Mutations in a minibinder against a HAD family phosphatase

Our target was a HAD family phosphatase from Thermoprotei: MDGMIIAMLWDFDGVVVLTPHEEAWRLAAAKYGIDNFTSEFYYKFVAGRPRFEGARAILEHFGLLDKLDDISRDRLIESFAEEKNRIFNELISRGLFSVNHEALEFIARTRILTTTKFVHVLASASKNAARLSRSIKVGGRMLYEFFDIDVSGSSTSKKGVFATGRDAVESADCFIAIDDAPSGIEAARELGLIPIGFQNKDLVGYGARLVIERFRDLDPGVLINLCR

We began with this 77-residue minibinder: MLEKLIEKLRELFREHGVEYFEYLEDDMDKAIKFQQEERGKISPEEYRKKIEIYIEYFETKVEIFEDEYGIDFDDED

Structure prediction before any mutation:
Amino acid sequence: MDGMIIAMLWDFDGVVVLTPHEEAWRLAAAKYGIDNFTSEFYYKFVAGRPRFEGARAILEHFGLLDKLDDISRDRLIESFAEEKNRIFNELISRGLFSVNHEALEFIARTRILTTTKFVHVLASASKNAARLSRSIKVGGRMLYEFFDIDVSGSSTSKKGVFATGRDAVESADCFIAIDDAPSGIEAARELGLIPIGFQNKDLVGYGARLVIERFRDLDPGVLINLCR
Amino acid sequence: MLEKLIEKLRELFREHGVEYFEYLEDDMDKAIKFQQEERGKISPEEYRKKIEIYIEYFETKVEIFEDEYGIDFDDED
């Protein structure tokens, strides 16, 4: 057990940075005549999904794809996804995001361990996450500099990006994935990674081995014990 | 240099009312204990490497603190 290498695969949105995805979707949905877009619906069916999957889920649930042929469905999905992305970037440009400083403190704390090595991997299916990690500054560093590897945007699927992150750390003895959304927990479970939920306690029902409310309350030893 | 970083973090706590006290206290105690008990018991090279890890850690903690609380020390740049 001494000398263990743990790869931690980090989702970005809602874990490392609180980004305005839900608000962007709600504002976009309103423009398309959807006025009953709830936080519960977002959490269960949209959160953590790649943009085009999220767009399809919303449009299908609210009946906007009904009776459209395949070409018209694809065009509507694309238009809706692009409008959400435009709004998201507009909200970001106004500073409507929040760095999770406790996650960064946890990463730093793992660096002083003497018998276990953590390799921290950013693994978001979002190209926005790859861009933001290189433009958000924390102290004297860009956000991505707190991590060892960034594979964000390497796949358009949650499962694909987690698999890429796992494969990037061939020497690891154990693989943990951290996500705040059901889609990420399910993807991690399907890949045989140890799924760790953030903030949302019902993620245990999706397969999370535990749920962290705050990284400041997390002892690295808890994660190390899961790898044994 | 380690002592200076620890004093800076204690000052940040006093000045800004930060609630990270428990974690920081424990890490500071570990670093101080290492410095007091391991010097001369391990090779100078190994001692220096481990002290550098603590220095980098506490420097990182200062960075994160200052960013979180919007602190801009004029002695930057």

The site centred on a target helix carrying H101, L104, E105, A108, R109 and I112, with the V138 to R141 loop, F146 and R216 nearby. The binder laid its third helix along this surface, from I53 to E68, while its second helix brought Y23 and D27 up to the target's R109.

Every structure and outcome here was computed with a structural model, so take the effects as probable but unconfirmed by experiment. Each variant was compared with the best design so far, which we'll call the parent sequence.

1. Y23H, Y57F and D67S, made together, were predicted to weaken binding greatly. The histidine at 23 gained a hydrogen bond to the target's R109 but lost the tyrosine's contact with R216, while the phenylalanine at 57 kept the same neighbours. The serine at 67 still touched the target's V138 but no longer reached H101. The shorter side chains at 23 and 67 were the likelier culprits, though we cannot separate the three mutations.

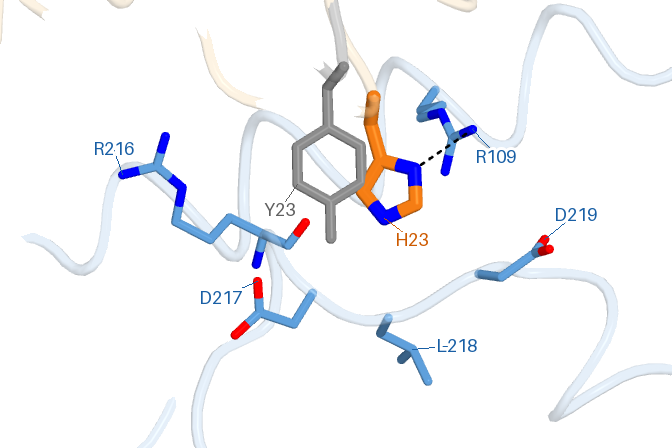
Y23H is shown with the old side chain in gray, the new one in orange, and target residues R109, R216, D217, L218 and D219 in blue. Dashes in these pictures mark polar contacts in a single prediction; a bond that most other predictions lack is treated as absent in the text.

2. F65M left the score about level. The phenylalanine, on the binder's third helix, had no lasting contact with the target, and methionine only grazed the target's E105. The starting design remained the parent sequence.

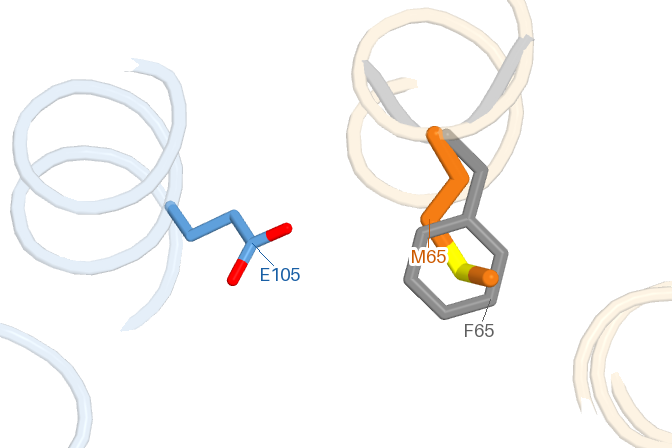
F65M appears beside the target's E105.

3. The combination of Y20A, D27Y and D67Y was far inferior by the score. This variant could not be placed reliably on the target, so we have only the old contacts to go on. The binder's Y20 had sat in a loop without a steady partner, but D27 had formed a salt bridge with the target's R109, and D67 a hydrogen bond with H101. Bulky, neutral rings plausibly disrupted those pairings.

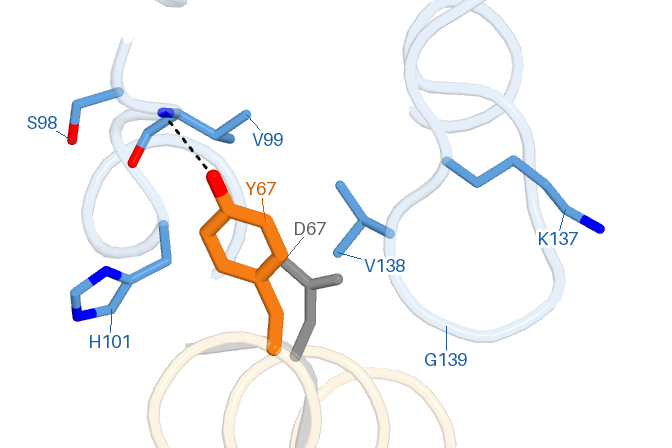
D67Y is drawn with target residues S98, V99, H101 and K137 to G139.

4. With I64L, binding was predicted to strengthen. Isoleucine, on the third helix, had rested against the target's H101, L104, E105 and F146, and leucine kept all but H101. Elsewhere, the binder's D27 came against the target's I112, and D67 against G139. Leucine branches farther from the backbone and favors helices, so it may have settled more comfortably on the hydrophobic patch of L104 and F146. This variant became the parent sequence.

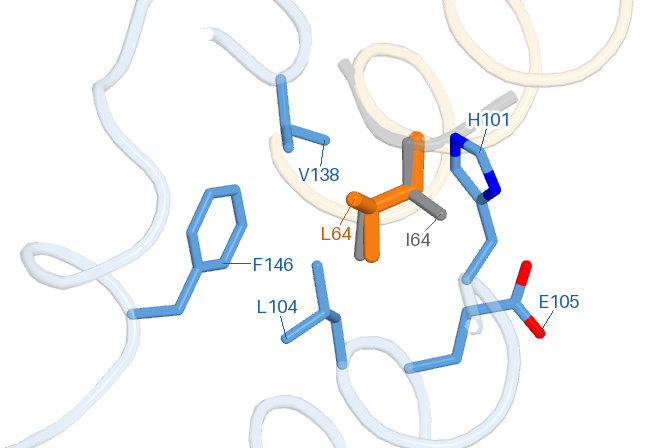
I64L sits among the target's H101, L104, E105, V138 and F146.

5. E19D made no appreciable difference to predicted binding. It shortened an acidic side chain in a binder loop, and neither version engaged the target steadily. It was not kept.

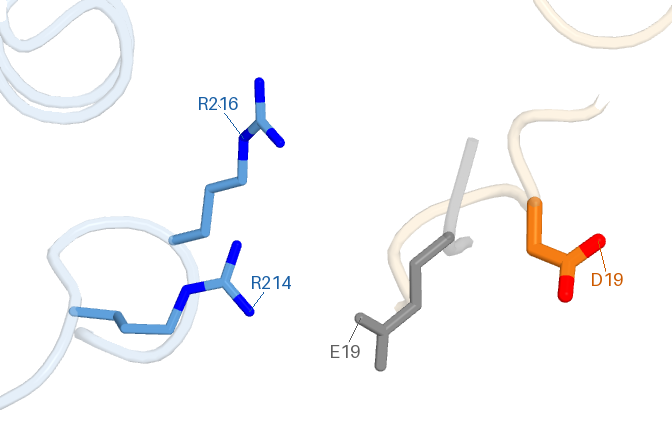
E19D is shown with the target's R214 and R216.

6. Next came F21N, K50R and E66L, which together were superior by the score. Lysine at 50 had made no stable contact, whereas arginine lay against the target's I112 and hydrogen-bonded to its backbone. Position 21 went from resting on the target's R216 to merely brushing it, and 66 stayed out of the interface. The binder's Y23 also spread onto the target's D217, L218 and D219. Arginine's reach and hydrogen-bond donors offered a tempting explanation, but no variant tested it alone. All three mutations joined I64L in the parent sequence.

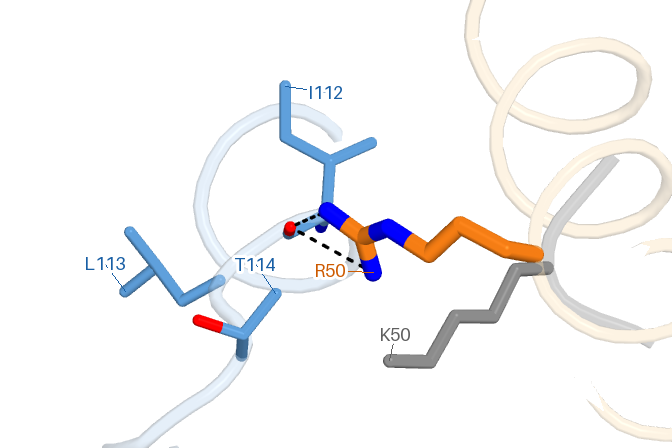
K50R appears with target residues I112, L113 and T114.

7. D27S, on its own, was predicted to weaken binding sharply. Aspartate had touched the target's R109 and I112 and paired with the arginine's charge, while serine held neither residue. The binder's Y23 also lost the target's R109, R216 and D217, and new contacts from Y57 and K61 to the target's E105 did not compensate. The salt bridge probably helped hold the second helix in place.

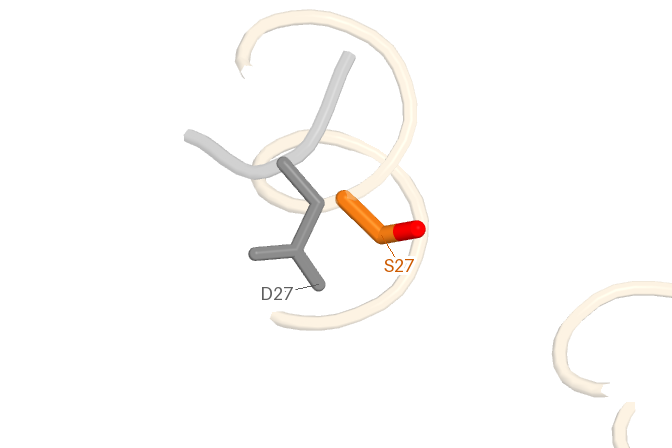
D27S is shown with the old binder overlaid on the new pose and no target residue near enough to draw.

8. At the same position, D27P came out far inferior by the score. The salt bridge disappeared, and the binder's Y23 slipped off the target's R109, D217 and L218, despite gains elsewhere at I112 and E105. Proline can distort a helix, but since serine had also fared badly, the missing carboxylate was the simpler shared explanation.

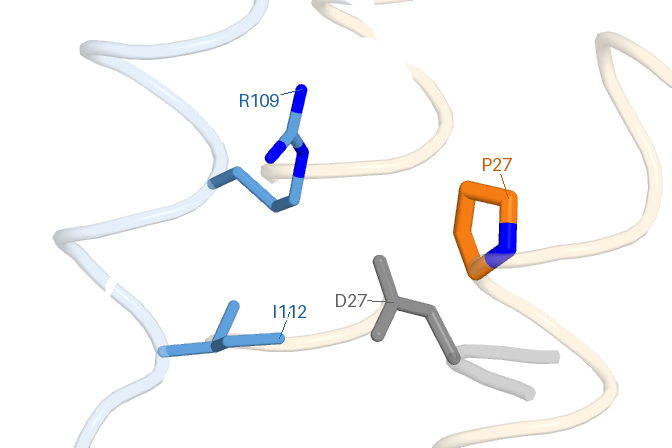
D27P is drawn with the target's R109 and I112.

9. For K61V, predicted binding was essentially unchanged. Lysine had formed a salt bridge with the target's E105, which valine scarcely reached. Notice the contrast with position 27: salt bridges in the same interface apparently differed greatly in worth. The parent sequence kept its lysine.

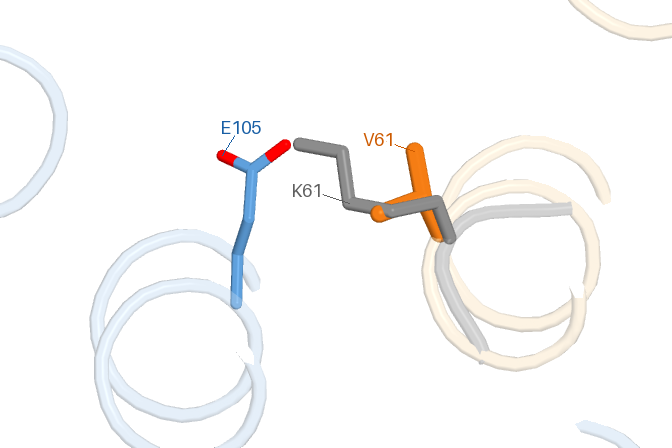
K61V appears next to the target's E105.

10. A variant carrying D27N, I53V and D67E was inferior by the score, and by a wide margin. Asparagine at 27 touched the target's I112 but lost R109, and valine at 53 stayed on I112. Glutamate at 67 kept the hydrogen bond to the target's G139 backbone but lost the one to H101. Its neighbour E68 lost a backbone hydrogen bond with H101 and a salt bridge with the target's R216. Losing the charge at 27 fitted the earlier pattern, though the other mutations may have contributed.

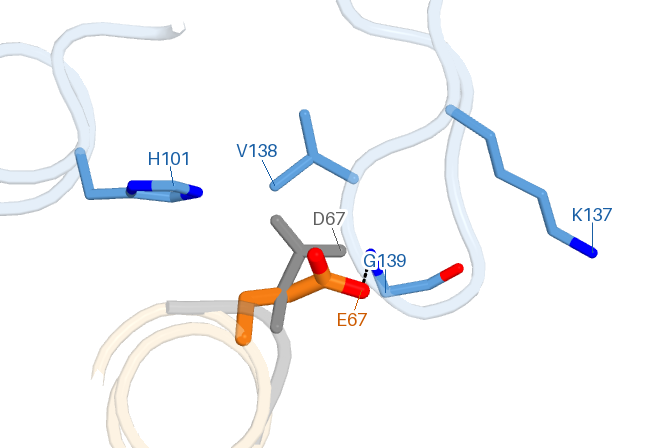
D67E is shown with target residues H101, K137, V138 and G139.

11. E38M was on a par with the parent sequence by the score and was set aside. Neither side chain at this second-helix position made steady contact with the target. The binder's Y23 lost touch with the target's R216, at no evident cost.

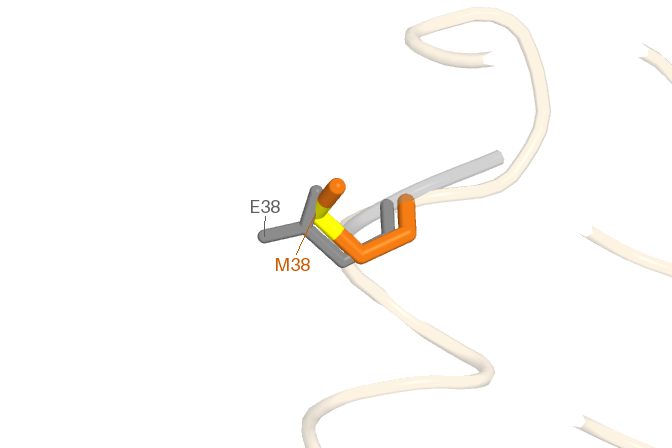
E38M is shown with no target residue within drawing distance.

12. D26G had little effect on predicted binding and was not adopted. The aspartate had only skimmed the target's R109, and glycine made no regular contact. Y23 again left the target's R216. So the acid that R109 appeared to need was specifically the one at 27.

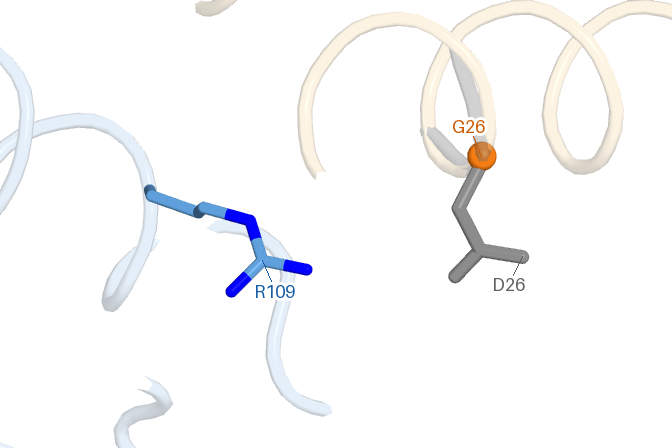
D26G is drawn with the target's R109.

13. After I32L, the score stayed about where it was, and the parent sequence stood. This exchange of similar hydrophobic residues on the second helix lay outside the interface, although Y23's contact with the target's R216 lapsed here too.

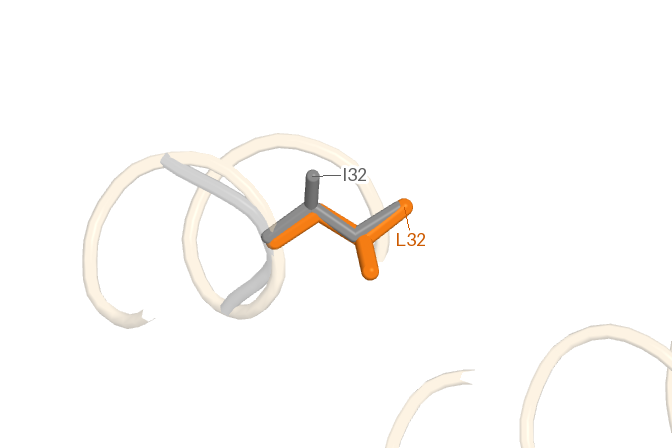
I32L appears without target residues, none being close enough.

14. E63S was predicted to leave binding much the same. Glutamate had hydrogen-bonded to the backbone of the target's G140 and R141 and formed a salt bridge with R141. Serine kept only the contact with G139, and Y23 lost R216. The contacts did not explain why this cost so little. The parent sequence retained E63.

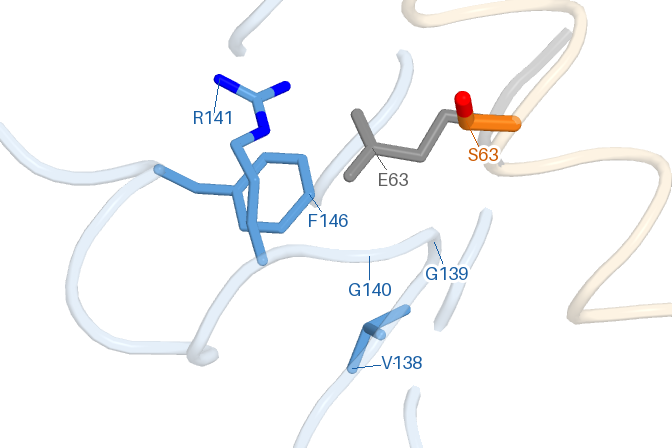
E63S is shown with the target's V138 to R141 and F146.

15. Together, G17E, E38M and E56D were comparable to the parent sequence by the score and were not carried forward. They lay in a loop, the second helix and the third helix respectively, and none engaged the target consistently before or after. Once more, Y23 let go of the target's R216.

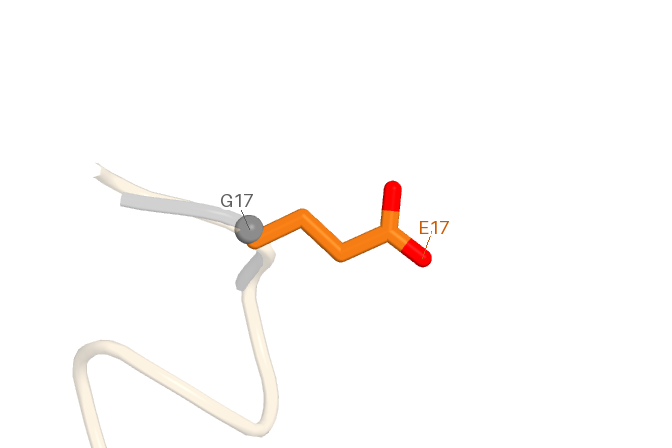
G17E is shown with no target residue close enough to include.

The best design overall was variant 6, carrying F21N, K50R, I64L and E66L. It was far superior to the starting design by the score, and its interface was predicted with confidence.

Its sequence was: MLEKLIEKLRELFREHGVEYNEYLEDDMDKAIKFQQEERGKISPEEYRKRIEIYIEYFETKVELFLDEYGIDFDDED

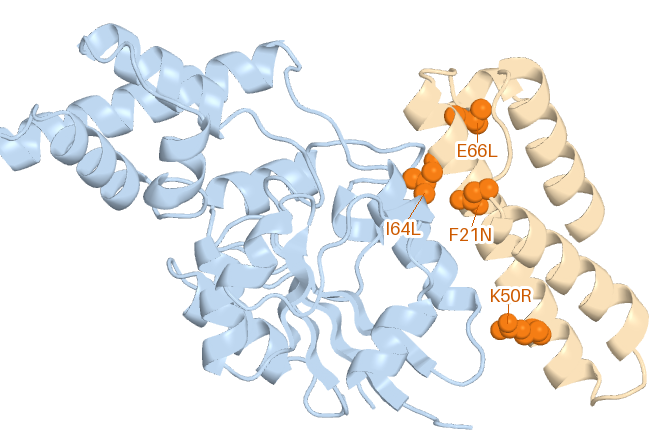
The whole final complex shows the target in pale blue and the binder in pale orange, with side chains that differ from the start as orange spheres.

So what did this target want from a binder? Most clearly, the predictions favored aspartate at binder position 27, paired with the target's R109, with Y23 lying alongside on R109 and the D217 to D219 stretch. They preferred leucine to isoleucine at 64, against the target's L104 and F146. Arginine at 50, reaching the backbone of the target's I112, and aspartate at 67, bonding to H101, also belonged to the favored design, although these positions, like 23, were only changed in combination. The binder's I53, Y54, Y57 and T60 supplied the packing over the target's A108 and I112, which suggested keeping nonpolar surface there.

The main thing to avoid, by these predictions, was a neutral residue at 27, followed with less certainty by replacing D67 or Y23. The charges at 61 and 63 could each be given up at little predicted cost, and mutations confined to positions outside the interface brought no clear gain.